The target is a UBA domain-containing protein from Mesangiospermae.

Target sequence: MVVPEVDKKLLEELEGMGFPTARATRPLHYSGNSSLEAAENWVVEHESDTDIDEMPMVPASTKVEASKPSLTPEEVKAKQKELR

Starting antibody Fv, numbered sequentially along each chain: VH: DVQLQESGPSLVKPSQTLSLTCSVTGDSVTRLGVSWIRKFPGNRLEYMGYVFYSGGAYYNPSLKSRISITRDTSKNQYYLDLNSVTTEDTATYYCANSFVGYWGQGTLVTVSA VL: DIVLTQSPATLSVTPGNSVSLSCRASQSVYNVLHWYQQKSHESPRLLIKAASERMSGIPSRFSGSGSGTDFTLSINSVETEDFGMYFCQQYLGIYLTFGGGTKLEIK

Computed backbone of the complex, before any changes:
Amino acid sequence: MVVPEVDKKLLEELEGMGFPTARATRPLHYSGNSSLEAAENWVVEHESDTDIDEMPMVPASTKVEASKPSLTPEEVKAKQKELR
Amino acid sequence: DVQLQESGPSLVKPSQTLSLTCSVTGDSVTRLGVSWIRKFPGNRLEYMGYVFYSGGAYYNPSLKSRISITRDTSKNQYYLDLNSVTTEDTATYYCANSFVGYWGQGTLVTVSA
Amino acid sequence: DIVLTQSPATLSVTPGNSVSLSCRASQSVYNVLHWYQQKSHESPRLLIKAASERMSGIPSRFSGSGSGTDFTLSINSVETEDFGMYFCQQYLGIYLTFGGGTKLEIK
């Protein structure tokens, strides 16, 4: 298990907004590592998660490709409903 | 570029509330998260807490019962309130974003009867 | 809490010599560790981010290494302007902590 790679500039922007590195890395990874807006939306949808401040870990064999996946539409809808 | 500046009293009496203001200027200041950090006379640094750009705050558990950090988005100002101070709260107080390395100049606050 | 232990507490060095400063974390912080310099009457200055990334404007005589729990700040050929306090900081989660610091002083 390794820490997923994320876009360094996006990570630094989230850190400037007050996000510790684990809470910055997790949204970037799970929202597709492509934009600040997607990561911010992910945080809003997941801010109640008990693991929101845990450093994400992925299998070493999926490190590069895994840094791009975002939640499926079903997962996003389920989380939005849970957050209300 | 971002600039931070602390302001407030330099002398506070024991049992009173220490209130400080951090004024933020520069690019993208409406999206900056701000921390309060203090340095004691023995050169020990203590993280006190921070507020996200969106207004949520997180506090060092050792201070949780007497600290408040808030934001006025219309003024780009952040506030520290520390209740029931003692002489052990004498320190230089900084507002900062220590994740990316932005720091104010610091303000010395002495707590003395 | 993640405790950062810096050693030595004080390091006396003759300008021109090289030194290494240690920071040890009580649990893994991966590479999520900053090195700060603070000279008398100044605000902390970020030297090295993420264990090894030297900040813009920082002289190349400063370098950082390590990951997990053991981190080192190296200063090759110390100059008189380098004397002061050095702190490590972890910023992994919402409860940020600093090391106790190392004072670098002239021998």
């Amino acid at each position: 298990m390794v820490v997923p790679e994320v876009d360094k500039k996006l990570l630094e922007e989230l850190e400037g907004m007050g996000f510790p590195t684990a809470r910055a890395t997790r949204p970037l990874h799970y929202s597709g590592n492509s934009s600040l807006e997607a990561a911010e939306n992910w945080v809003v949808e997941h801010e109640s998660d008990t693991d929101i401040d845990e450093m994400p870990m992925v299998p070493a064999s999926t490190k590069v490709e895994a840094s791009k996946p975002s939640l499926t539409p079903e997962e996003v809808k389920a989380k939005q409903k849970e957050l209300r | 570029d971002v600039q931070l500046q602390e302001s407030g009293p330099s002398l506070v009496k024991p049992s009173q509330t220490l209130s400080l203001t951090c004024s933020v200027t520069g690019d993208s200041v409406t999206r900056l998260g701000v921390s309060w950090i203090r340095k004691f006379p023995g050169n020990r640094l203590e993280y006190m807490g921070y507020v996200f750009y969106s207004g949520g705050a997180y506090y060092n558990p050792s201070l949780k019962s007497r600290i408040s950090i808030t934001r006025d988005t219309s003024k780009n100002q952040y506030y520290l309130d520390l209740n029931s101070v003692t002489t052990e709260d004498t320190a230089t107080y900084y507002c900062a974003n220590s994740f990316v390395g932005y720091w104010g100049q610091g303000t010395l606050v002495t707590v003395s009867a | 809490d993640i405790v950062l232990t810096q050693s030595p507490a004080t390091l006396s060095v003759t300008p021109g010599n090289s030194v290494s400063l240690s920071c040890r974390a009580s649990q893994s912080v991966y590479n999520v560790l900053h090195w700060y310099q603070q000279k008398s009457h100044e605000s902390p200055r970020l030297l090295i981010k993420a264990a090894s990334e030297r900040m813009s404007g920082i002289p190349s005589r400063f370098s950082g290494s390590g990951s997990g729990t053991d981190f080192t700040l190296s200063i090759n050929s110390v100059e008189t302007e380098d004397f002061g306090m050095y702190f490590c900081q972890q910023y992994l989660g919402i409860y940020l902590t600093f090391g106790g610091g190392t004072k670098l002083e002239i021998k």

Every structure and binding effect described here is a computer prediction, not a measurement.

VH Phe52 rests against target Gly18, Phe19 and Arg23, and VH Phe99 covers target Glu15, Gly18, Phe19 and Pro20. What do VH Phe52Tyr and VH Phe99Arg do together?

Result: The variant ranks far lower than the start and has no reliable pose. A charged arginine probably suits this largely nonpolar patch poorly, though the mutations cannot be judged separately.

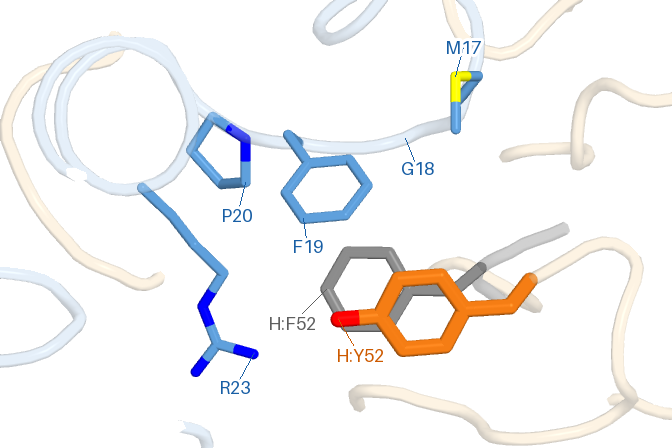
VH Phe52Tyr overlaid on the earlier pose near target Gly18, Phe19 and Arg23, with the old side chain gray, the new one orange and target residues blue. These views use one predicted model apiece and draw its polar contacts as dashes; only those that persist from model to model count as bonds in the text.

VL Leu92 touches target Met55 and forms a backbone hydrogen bond with target Ala22. How does VL Leu92Trp fare?

Result: Predicted affinity falls, and the binding geometry is uncertain. The indole may be too bulky for the space beside the methionine.

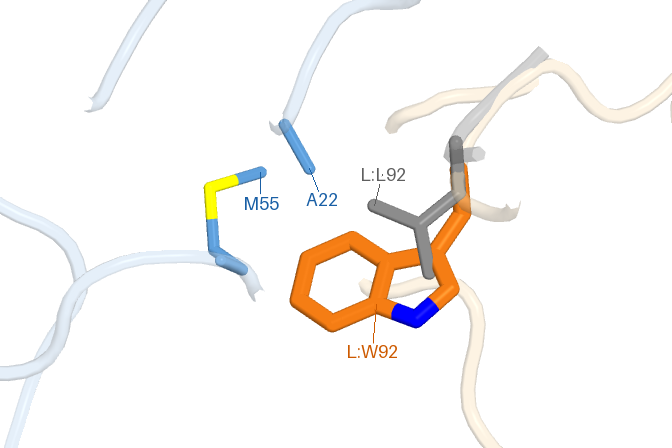
VL Leu92Trp overlaid on the earlier pose near target Ala22 and Met55.

VL Ile94 only grazes target Pro20 and Asp53. What if VL Ile94Arg is paired with VL Leu92Ile, at the position beside target Ala22 and Met55?

Result: The pair ranks worse. Arginine could in principle pair with the aspartate, but no dependable pose shows this, and either mutation could be responsible.

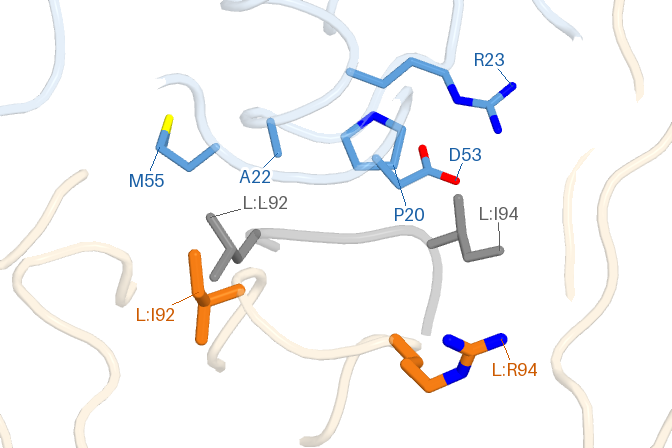
VL Leu92Ile and Ile94Arg overlaid on the earlier pose near target Pro20, Ala22, Asp53 and Met55.

VH Val100, in CDR-H3, lies against target Glu15 and Gly16. What follows from VH Val100Pro?

Result: The predicted effect is strongly negative, with no settled pose. Proline restricts the backbone and may distort the loop that also carries VH Phe99.

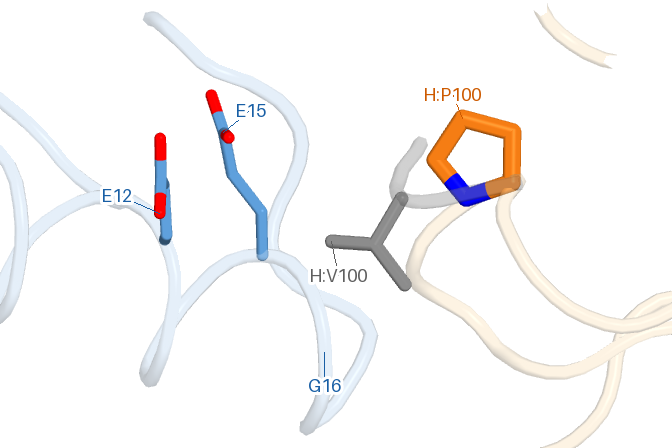
VH Val100Pro overlaid on the earlier pose near target Glu15 and Gly16.

VH Tyr50 contacts target Pro20, and VL Val32 contacts target Thr21. How do VH Tyr50Thr and VL Val32His compare with the start?

Result: They rank much lower, leaving the new contacts unknown. Threonine may give up ring packing against the proline, or histidine may crowd the target threonine.

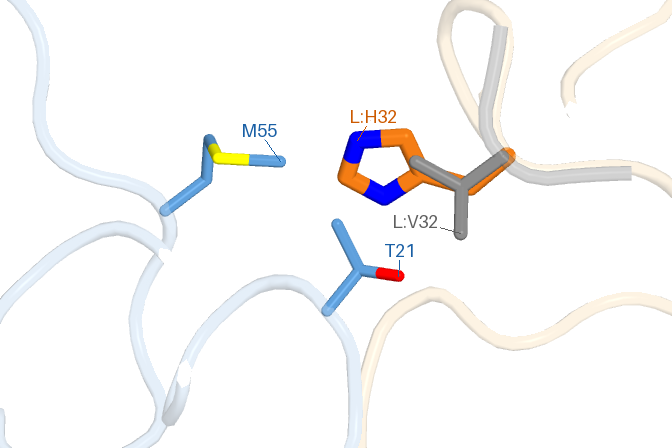
VL Val32His overlaid on the earlier pose near target Thr21 and Met55.

VH Tyr53 meets target Met17 through both packing and a backbone hydrogen bond. What happens when VH Tyr53Glu joins VL Ile94Met, at the fringe of target Pro20 and Asp53?

Result: This variant is predicted to weaken binding and cannot be placed reliably. Glutamate is plausibly a poor neighbour for the target methionine, but its share of the loss is unknown.

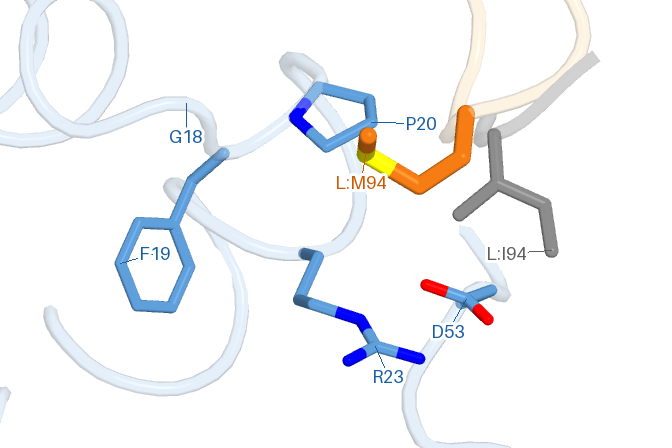
VL Ile94Met overlaid on the earlier pose near target Pro20, Arg23 and Asp53.

VL Leu96, in CDR-L3, has no consistent contact with the target. What does VL Leu96Ile do?

Result: Predicted affinity rises, and this variant becomes the current lead, carrying VL Ile96 forward. The isoleucine just brushes target Pro20. So light a contact explains little, although branching nearer the backbone might help shape the loop.

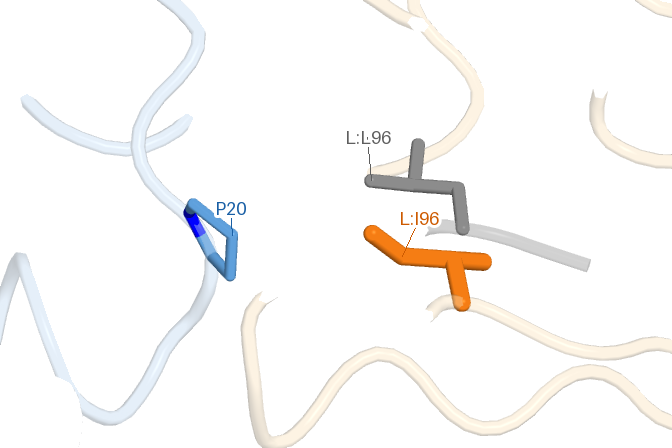
VL Leu96Ile beside target Pro20.

VH Asn97 hydrogen-bonds to the backbone of target Glu15 and Gly16, while VL Tyr30 lies on target Val3, Met55 and Met57. What is the effect of VH Asn97Thr with VL Tyr30Ile?

Result: The variant ranks far below the current lead and lacks a trustworthy pose. Both replacements are shorter, so lost hydrogen bonding, lost hydrophobic coverage or both could be the cause.

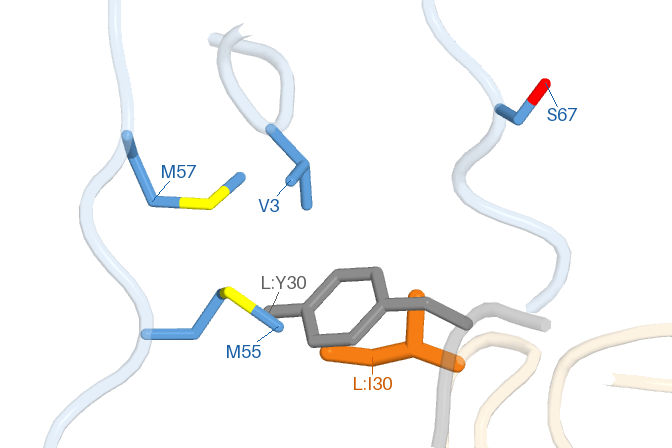
VL Tyr30Ile overlaid on the earlier pose near target Val3, Met55 and Met57.

VL Tyr91 packs against target Thr21, and their backbones share a hydrogen bond. How does VL Tyr91Pro rank?

Result: It ranks far worse, with no reliable placement. Losing the aromatic ring and stiffening the loop may be costly in this particular background.

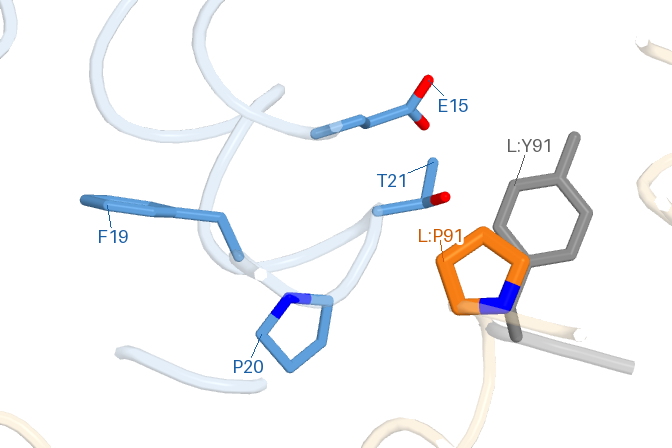
VL Tyr91Pro near target Pro20 and Thr21.

VH Phe99 spans target Glu15 and the Gly18–Pro20 loop. What does VH Phe99Leu change?

Result: Predicted affinity falls sharply, and the pose is unresolved. Since leucine is also nonpolar, the site probably needs the broad, flat phenyl ring and not merely a hydrophobic group.

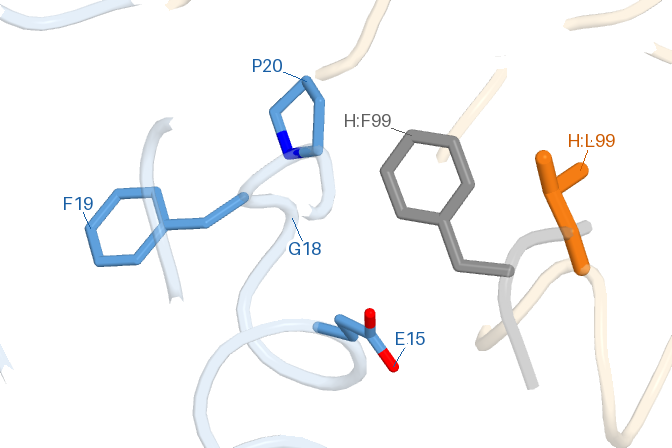
VH Phe99Leu overlaid on the earlier pose near target Glu15, Gly18, Phe19 and Pro20.

VH Gly33 makes a backbone hydrogen bond with target Gly16. What comes of combining VH Gly33Arg with VL Tyr91Phe, which removes the hydroxyl from the ring beside target Thr21?

Result: The predicted effect is strongly negative, and no clear pose emerges. Arginine may not fit where the backbones approach so closely, but neither mutation is isolated.

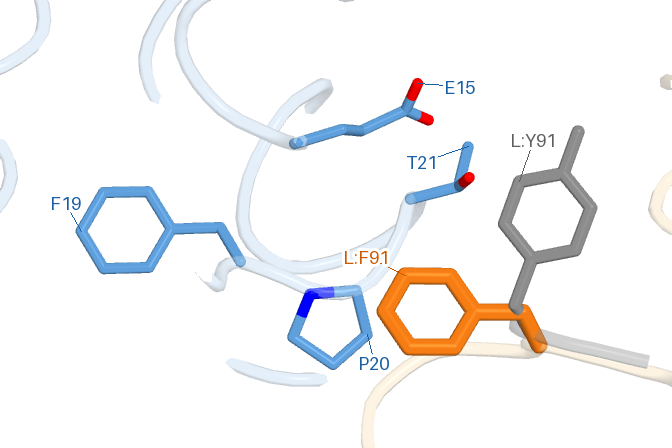
VL Tyr91Phe overlaid on the earlier pose near target Pro20 and Thr21.

VL Ser28 makes no lasting target contact. How does VL Ser28Val fare alongside VH Gly33His, opposite target Gly16?

Result: The combination ranks much lower and gives no dependable pose. Crowding by histidine is the likelier cause, although an indirect effect of the valine remains possible.

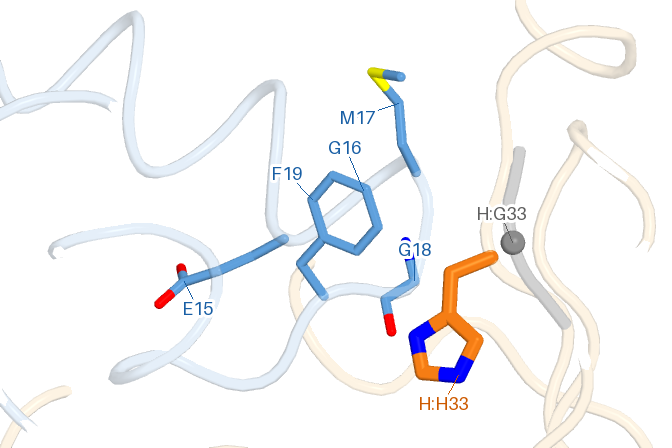
VH Gly33His overlaid on the earlier pose near target Gly16, Met17 and Gly18.

In the current lead, VH Phe52 touches target Gly18 and Phe19, and the framework residue VL Lys49 forms a salt bridge with target Glu12. What do VH Phe52Tyr and VL Lys49Val yield?

Result: The variant ranks lower. VH Tyr52 keeps the packing and adds a hydrogen bond to target Arg23, while VL Val49 has no stable contact. Losing the positive charge beside an acidic helix probably outweighs the new bond.

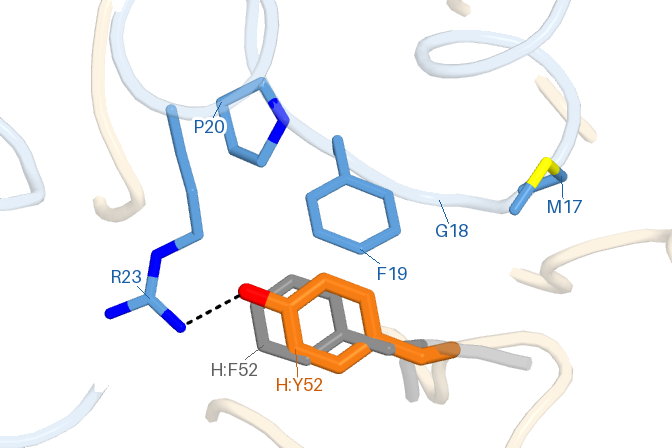
VH Phe52Tyr near target Gly18, Phe19 and Arg23.

VH Arg31 leans on target Met17 and forms a salt bridge with target Glu40. What if VH Arg31Ile accompanies VH Phe99Tyr, over target Glu15 and Gly18–Pro20?

Result: The pair is predicted to weaken binding greatly, and its contacts are uncertain. Isoleucine cannot form the salt bridge, and the tyrosine hydroxyl may lack room; either could account for the drop.

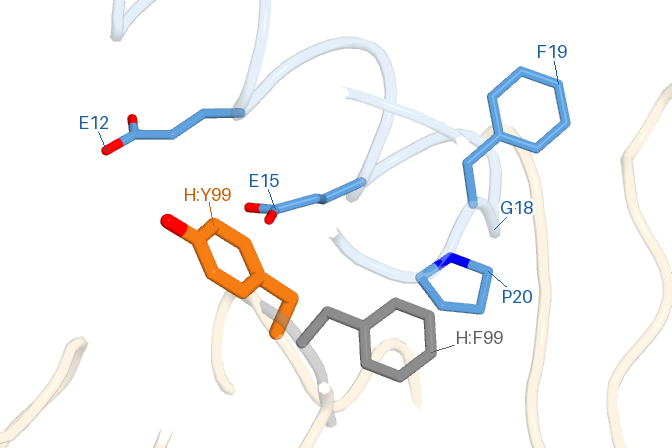
VH Phe99Tyr overlaid on the earlier pose near target Glu15, Gly18, Phe19 and Pro20.

VH Gly33 bonds to target Gly16 through its backbone. How does VH Gly33Met perform alone?

Result: It ranks far worse, without a credible pose. With arginine and histidine also appearing in much poorer variants, this suggests that a large side chain obstructs the backbone contact, whatever its chemistry.

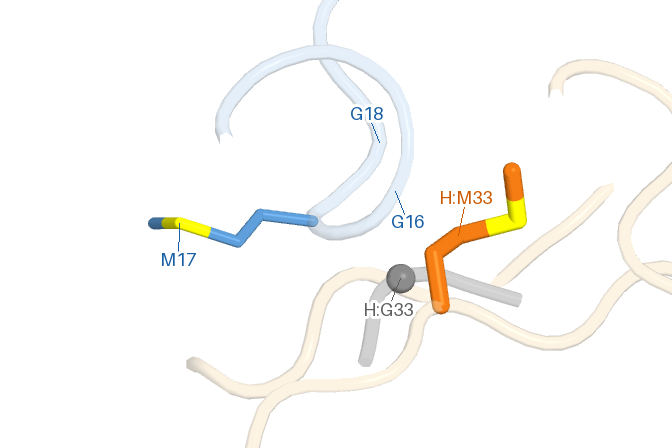
VH Gly33Met near target Gly16, Met17 and Gly18.

VL Lys49 pairs with target Glu12. What is the effect of reversing its charge with VL Lys49Glu?

Result: Predicted affinity falls steeply, and the complex has no well-defined arrangement. Repulsion from target Glu12 and nearby Glu15 is the likely reason, consistent with the milder loss in the variant carrying neutral valine.

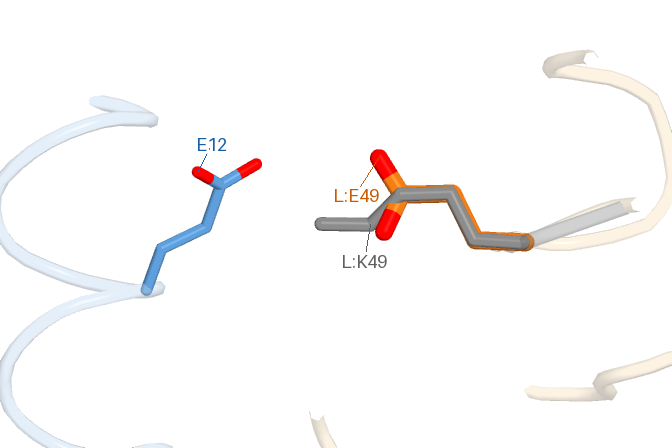
VL Lys49Glu overlaid on the earlier pose near target Glu12.

VH Phe52 sits on target Gly18 and Phe19, and VL Tyr91 packs on and bonds to target Thr21. What happens when VH Phe52Tyr and VL Tyr91Pro are made together?

Result: The variant ranks higher and becomes the current lead, keeping both mutations. VH Tyr52 retains its packing and hydrogen-bonds to target Arg23. VL Pro91 loses the packing on target Thr21 but keeps the backbone bond, and VL Leu92 gains a backbone bond to that same threonine. VL Lys49 gives up its salt bridge with target Glu12 and pairs with target Glu15.

The proline alone ranks far worse, so its effect appears to depend on VH Tyr52. The tyrosine may anchor a pose that accommodates the altered loop, but the contacts do not fully explain the reversal, and VH Phe52Tyr is never tested alone.

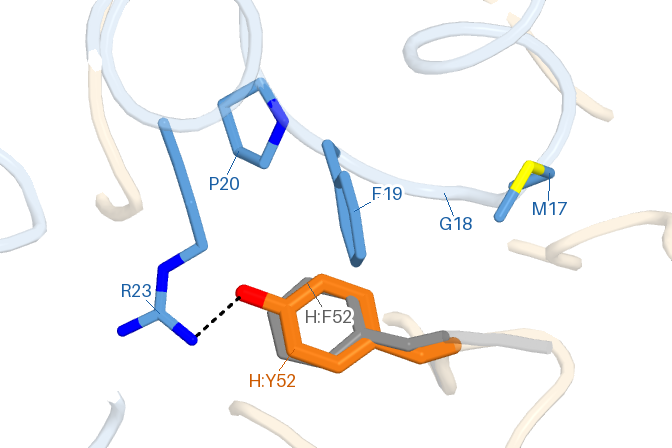
VH Phe52Tyr beside target Gly18, Phe19 and Arg23.

This is the best design overall, combining VH Phe52Tyr, VL Tyr91Pro and VL Leu96Ile. It ranks far above the start, and its interface is predicted with moderate confidence.

Final sequence: VH: DVQLQESGPSLVKPSQTLSLTCSVTGDSVTRLGVSWIRKFPGNRLEYMGYVYYSGGAYYNPSLKSRISITRDTSKNQYYLDLNSVTTEDTATYYCANSFVGYWGQGTLVTVSA VL: DIVLTQSPATLSVTPGNSVSLSCRASQSVYNVLHWYQQKSHESPRLLIKAASERMSGIPSRFSGSGSGTDFTLSINSVETEDFGMYFCQQPLGIYITFGGGTKLEIK

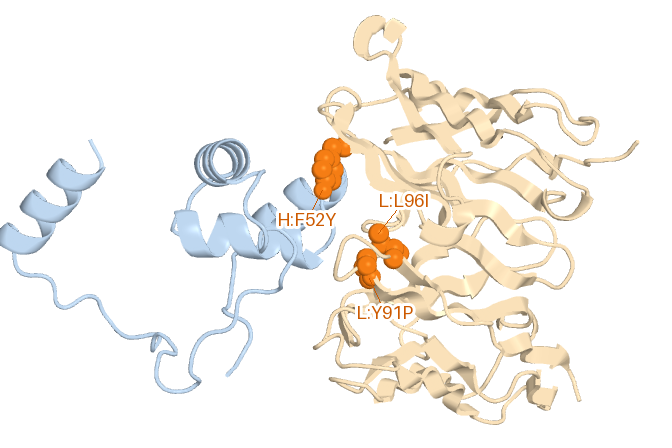
The final complex, with the target pale blue, the binder pale orange and side chains that differ from the start as orange spheres.

The predictions favor a binder that closely grips the target from Glu15 to Arg23. They favor glycine at VH 33 for backbone bonding, and phenylalanine at VH 99 with valine at VH 100 for packing. In the best design, VH Asn97 bonds to the target backbone, VH Tyr50 and Tyr53 cover target Pro20 and Met17, and VH Tyr52 and Tyr58 hydrogen-bond to target Arg23, though their individual importance is less certain.

Around this core, the models favor a positive VL Lys49 facing the acidic helix, and retain VH Arg31 opposite target Glu40 and VL Tyr30 on target Val3, Met55 and Met57. In CDR-L3 they prefer leucine at VL 92 and isoleucine at VL 96, with proline at VL 91 supported only alongside VH Tyr52. They argue against bulk at VH 33, tryptophan at VL 92, leucine at VH 99, proline at VH 100 and negative charge at VL 49.